Side-chain swaps in a nanobody against a CPCC domain protein

The target is a cysteine-rich CPCC domain-containing protein from Eubacteriales.

Target sequence: MLDEVVGVYPCLCCGYKTLPVPKEDAIAYICPVCFWENDVFISSDDNSSDENSGMSLNEAKQNFKMYRACKKEYLSNVREPFESEMPK

Starting nanobody, numbered sequentially along the chain: QVQLVESGGGMVQPGGSLRLSCAASGFTVSESLMSWVRRAPGKGPEWVSYIKPGRGNAIYADSVKGRFTISRDNAKNTLYLQMNSLKPEDTALYYCARRDISGRRVRFYWGQGTQVTVSS

In silico complex, binder last:
């Protein structure tokens, strides 16, 4: 039986509560809903993220709005959020 | 038990170099996400660099890119931080850290730290 990680903190890209620790400590954590890899080293939503192949957080957010993943190549990797992951 | 022991700190002039070591036991360094964190006097923790398990990429804070290199030696089960072109603002207590994810729990294991002092 597979146990899923239950996050309590919002992902910076999609906003769902998928992070198991605060964003400042979620080094290299990949959000299962949007597949954005948390990058503790970017200081601005417009900065290029090395962890995400140069994509910025703002680009990832726009992509998620358009097709529910931070990047099109991740469409087969993502999943819908669980009810427990909904922002309140 | 997981144990991390940092060493290699000291006092150095600006522009100097130091190599920090982190001897690890109780786990395999190359199979873990390993990182360096520093605390400057009167400040909170700051991530410096991390290296992903396996042949994963090394990632750096902008403030150290081009000057610091994270690496590991699998035969010695040891993590390194090569620090070149040191600046006074690099003065801090440097910690080696391992991230462990188990189910819904994320834990970081820390060493006691090694002091780096860069003074003119």
């Amino acid at each position: 039986m597979l146990d899923e990680v239950v996050g309590v903190y919002p992902c910076l890209c999609c906003g769902y509560k998928t992070l198991p620790v605060p964003k400042e400590d979620a080094i290299a954590y990949i959000c299962p809903v949007c597949f954005w890899e948390n990058d503790v080293f970017i200081s601005s939503d417009d900065n290029s993220s090395d962890e995400n192949s140069g994509m910025s957080l703002n680009e990832a957010k726009q992509n998620f709005k358009m097709y529910r993943a931070c990047k099109k190549e991740y469409l087969s990797n993502v999943r819908e959020p669980f009810e427990s992951e909904m922002p309140k | 038990q997981v144990q991390l022991v940092e060493s290699g700190g000291g006092m150095v002039q600006p522009g100097g170099s130091l190599r920090l070591s982190c001897a690890a036991s109780g786990f395999t360094v190359s199979e873990s996400l390993m990182s360096w964190v520093r605390r400057a006097p009167g400040k909170g923790p700051e991530w410096v660099s991390y290296i992903k398990p396996g042949r994963g990429n090394a990632i750096y804070a902008d403030s150290v890119k081009g000057r610091f290199t994270i690496s590991r030696d699998n035969a010695k089960n040891t993590l390194y931080l090569q620090m070149n072109s040191l600046k006074p603002e690099d003065t801090a207590l440097y910690y080696c850290a391992r991230r462990d994810i188990s189910g819904r729990r994320v834990r970081f294991y820390w060493g006691q730290g090694t002091q780096v002092t860069v003074s003119s």

Every structure and binding outcome here comes from computation rather than measurement.

1. The first round evaluates the binder swap K52Y, and the result is a looser predicted binder than the starting design, which remains the baseline. K52, in CDR2, forms salt bridges with target E37 and E51, whereas the tyrosine variant cannot be placed reliably on the target. Losing the positive charge between these carboxylates is the likely cause.

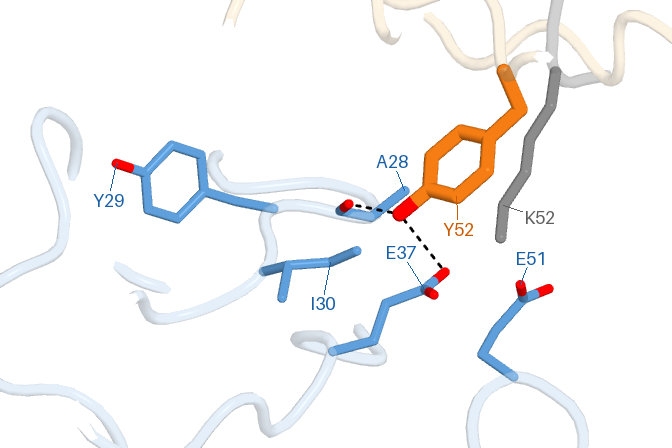
K52Y near target E37 and E51, with the old side chain gray, the new one orange and target residues blue. In every panel, a dashed line is a polar contact in that particular model; a bond that most other predictions lack is treated as absent in the text.

2. For the I101Y variant, in CDR3, we expect binding to be far stronger than the baseline's. The isoleucine has no consistent partner, but the tyrosine rests against target P20 and Y29 and hydrogen-bonds to the backbone of target I27. Its ring and hydroxyl appear to suit a hydrophobic patch bordered by accessible backbone. Elsewhere, binder L33 and F108 gain contact with target A28 and D3 respectively, and binder R99 moves its hydrogen bond from the backbone of target I27 to that of D25. I101Y joins the baseline.

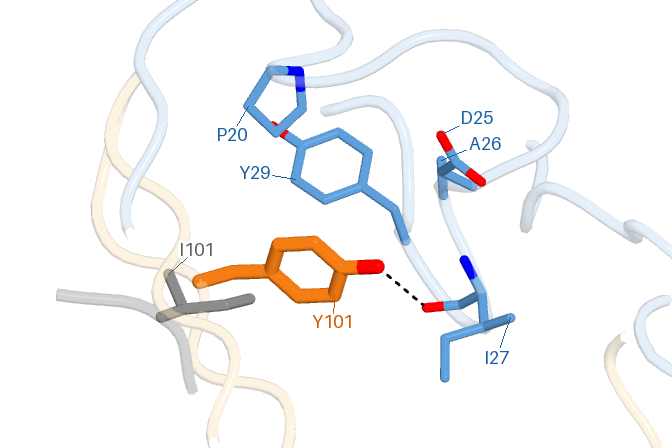
I101Y near target P20, I27 and Y29.

3. The modelled interface after V106Y, also in CDR3, is plausibly less stable, and valine stays. Both residues make a main-chain hydrogen bond with target V5 and touch target V21. The tyrosine, however, trades contact with target P20 for V5, which binder F108 no longer touches. The ring may be too large to sit where valine does.

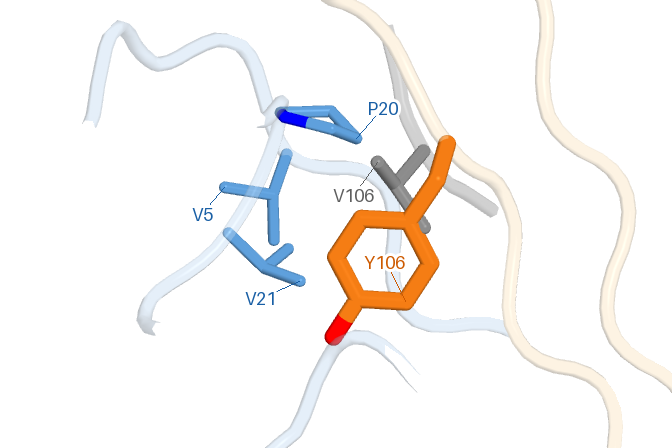
V106Y near target V5, P20 and V21.

4. The CDR3 swap under evaluation is R105K, and it gives a binder predicted to be about as tight as the baseline. Lysine keeps the arginine's contact and salt bridge with target E4 but loses its contact with target V6, which therefore seems to add little. R105 is retained.

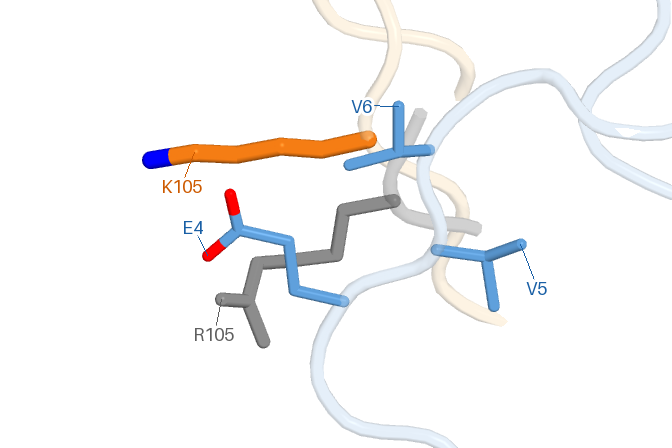
R105K near target E4, V5 and V6.

5. For Y101F, we expect far weaker binding than the baseline's. Phenylalanine keeps a ring that could meet target P20 and Y29, but lacks the hydroxyl that bonds to the backbone of target I27, and no dependable binding mode emerges. This points to the hydroxyl as an anchor, and Y101 stays.

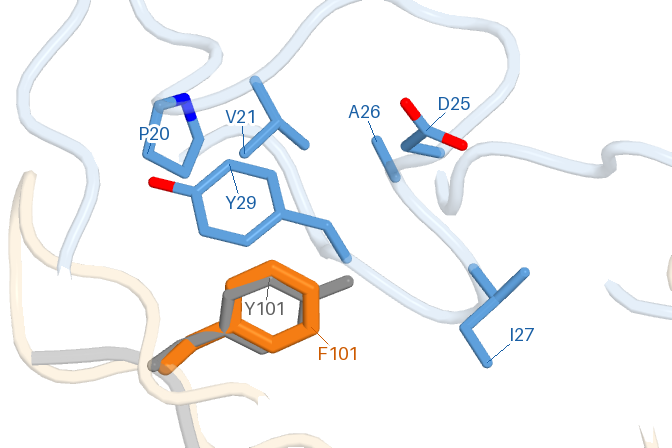
Y101F near target P20, I27 and Y29.

6. After F108V, in CDR3, the predicted interface is plausibly as stable as before. Valine preserves the main-chain hydrogen bond with target D3 but gives up the ring's contacts with target D3 and V5, while binder W110 gains a hydrogen bond to D3. Either the ring matters little or the new bond compensates. The baseline keeps F108.

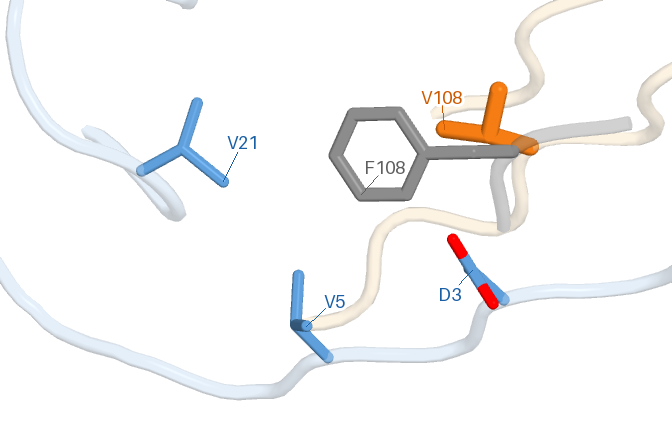
F108V near target D3, V5 and V21.

7. This round evaluates V106I, which yields a far looser predicted binder and is set aside. Isoleucine still touches target V21 but loses target P20 and the main-chain bond with target V5. Binder R105 also loses its packing against target E4, binder R107 its salt bridge to E4, and binder F108 its contact with V5. One extra carbon seems enough to unseat this stretch of CDR3.

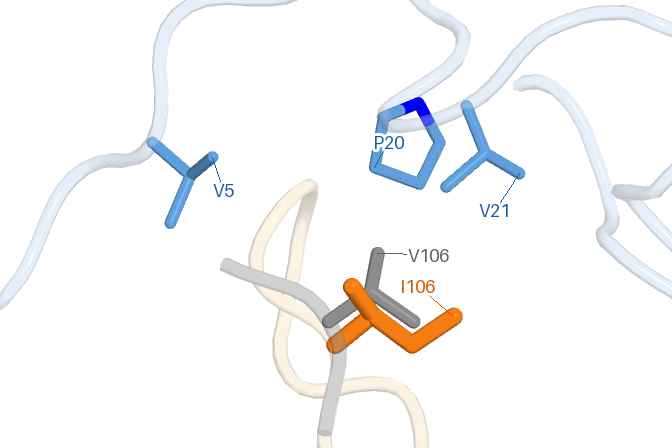
V106I near target V5, P20 and V21.

8. For Y50R, in CDR2, binding is expected to be far weaker than the baseline's. Y50 lies against target I27, A28, F41 and E51 and hydrogen-bonds to E51, while the arginine variant finds no convincing placement. Although arginine could complement the nearby acids, it probably cannot replace a ring among these hydrophobic neighbours. Y50 is kept.

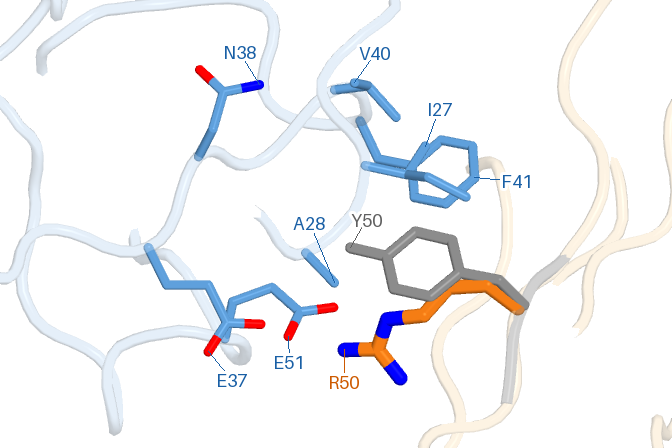
Y50R, overlaid on the earlier design's pose, near target I27, A28, F41 and E51.

9. The computed interface after R99M, in CDR3, is plausibly more stable. Methionine keeps the contact with target I27 and gives up the arginine's hydrogen bond to the backbone of target D25. Further along the loop, binder R104 gains packing and a main-chain bond with target V6, while binder R105 lets go of target V6 and E4, salt bridge included. The benefit may come from a nonpolar neighbour for I27, from the loop's rearrangement, or from both. The baseline now carries I101Y and R99M.

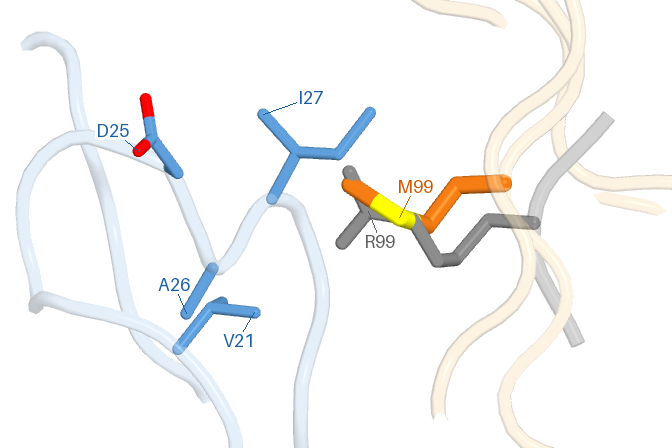
R99M near target D25, A26 and I27.

10. It is R104Y that is evaluated here, and the predicted binder is looser than the baseline. Tyrosine still touches target V6, but the main-chain hydrogen bond to that residue disappears. The ring may shift the CDR3 backbone out of alignment with the target's. R104 stays.

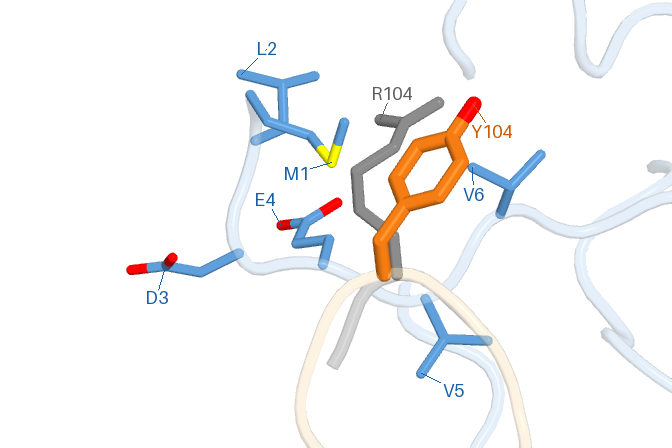
R104Y near target E4, V5 and V6.

11. For Y50P, we expect much weaker binding than the baseline's. Proline retains contact with target I27 and F41 but reaches neither A28 nor E51, so the hydrogen bond to E51 is lost. Binder W47 gains a hydrogen bond to target D25 and binder I59 a contact with target D50, apparently too little to compensate. Proline may also strain the local backbone, and the swap is dropped.

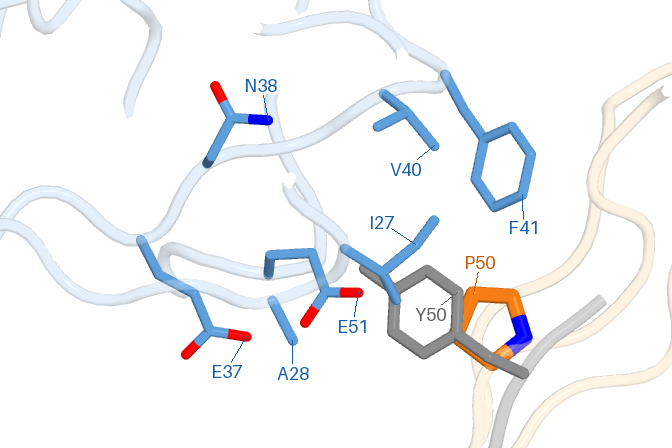
Y50P near target I27, A28, F41 and E51.

12. With K52Y, now made on the updated baseline, the modelled interface is plausibly far less stable. The salt bridges to target E37 and E51 are removed, and again the variant has no trustworthy placement. The CDR3 improvements do not seem to relieve the need for K52, which remains.

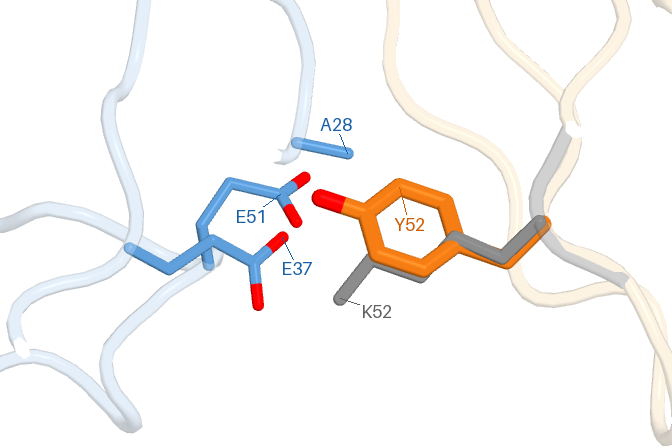
K52Y, overlaid on the earlier design's pose, near target A28, E37 and E51.

13. The swap evaluated is K52T, and it gives a far looser predicted binder. Threonine is short and neutral, so it cannot form salt bridges with target E37 and E51, and the complex is left poorly defined. Since a small residue fails as the large tyrosine does, lost charge is a better explanation than crowding. The baseline is unchanged.

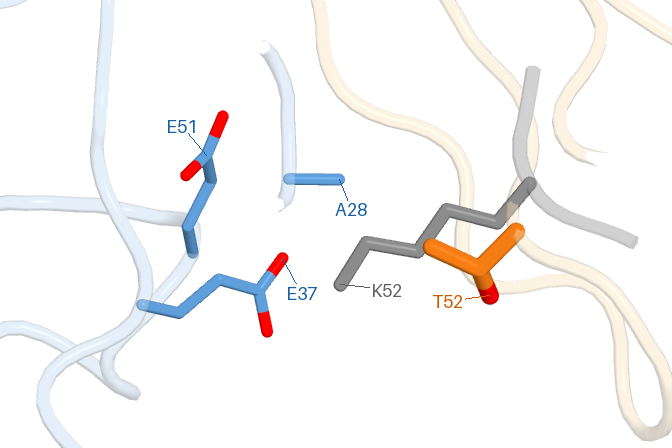
K52T near target A28, E37 and E51.

14. For G103D, in CDR3, we expect weaker binding than the baseline's. Glycine makes a main-chain hydrogen bond with target V5, whereas aspartate holds no lasting contact, and binder R104 loses its main-chain bond with target V6. The loop may need glycine's flexibility, or the added negative charge may be unwelcome near the target's acidic N-terminal segment. G103 is retained.

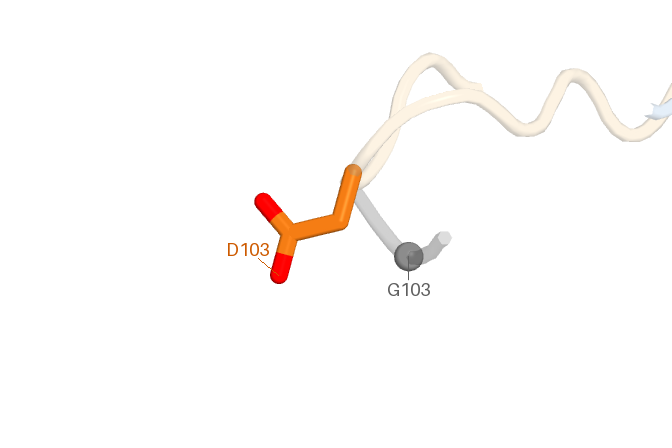
G103D, with the old binder overlaid on the new pose and no target residue close enough to draw.

15. After Y101F, this time alongside M99, the predicted interface is plausibly far less stable. The ring still meets target P20 and Y29, but the hydrogen bond to the backbone of target I27 is gone. Binder R104 slips from target V6 to bond with the main chain of target G7 and touch V8, and binder R105 regains its salt bridge with target E4. As in round 5, the hydroxyl appears to hold the loop in position, and Y101 stays.

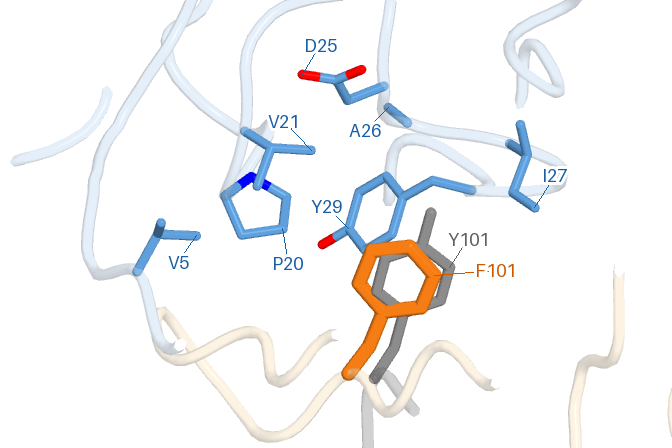
Y101F near target V5, P20, I27 and Y29.

16. Y50R is evaluated on the current baseline, and the resulting binder is predicted to be far looser. Without the tyrosine's contacts with target I27, A28, F41 and E51, the variant again cannot be positioned with confidence. Neither arginine nor proline seems able to replace its combination of broad packing and a hydrogen bond, so Y50 is kept.

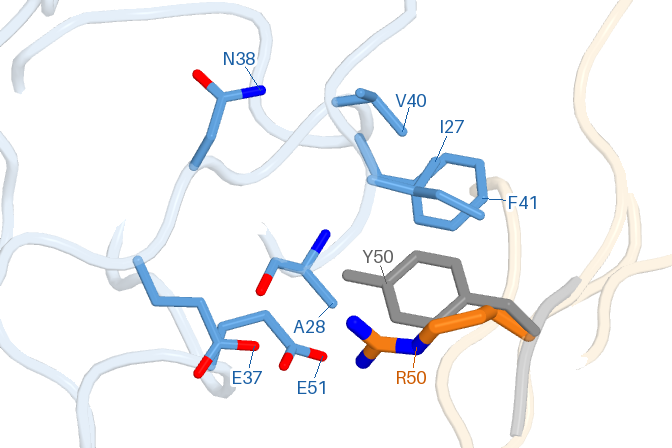
Y50R, overlaid on the earlier design's pose, near target I27, F41 and E51.

The best design overall carries I101Y and R99M. It is predicted to bind far better than the starting nanobody, although confidence in its modelled interface is only moderate.

Final sequence: QVQLVESGGGMVQPGGSLRLSCAASGFTVSESLMSWVRRAPGKGPEWVSYIKPGRGNAIYADSVKGRFTISRDNAKNTLYLQMNSLKPEDTALYYCARMDYSGRRVRFYWGQGTQVTVSS

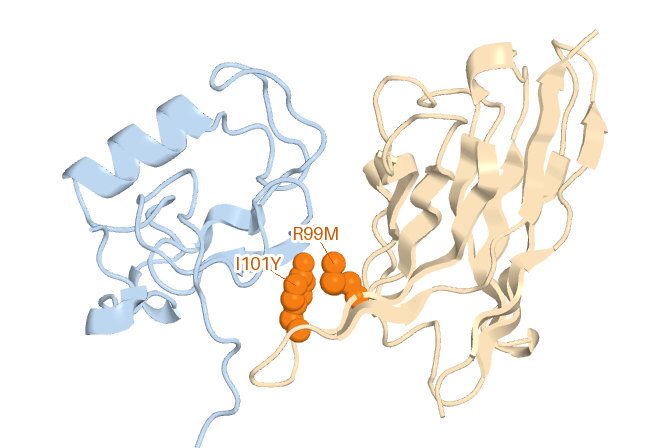
The whole final complex, with the target pale blue, the binder pale orange, and binder M99 and Y101 as orange spheres.

The predictions favor a binder that surrounds the target's hydrophobic I27 and F41 while pairing with the nearby acids. Binder L33, W47, Y50 and M99 cover I27, and binder W47, Y50, I59 and A61 cover F41, though only positions 50 and 99 among these are tested. Position 50 prefers tyrosine, which also bonds to target E51, and position 99 does better with methionine than with arginine. Position 52 prefers a positively charged lysine between target E37 and E51.

In CDR3, the predictions favor tyrosine at 101, with its ring against target P20 and Y29 and its hydroxyl at the backbone of I27. They also favor a compact valine at 106 against target P20 and V21, and G103 and R104 for main-chain pairing with target V5 and V6. Binder positions 105 and 108 tolerate the swaps tried. The changes to avoid are a neutral residue at 52, loss of the tyrosine at 50 or of the hydroxyl at 101, extra bulk at 106, and swaps at 103 or 104 that disturb the backbone pairing.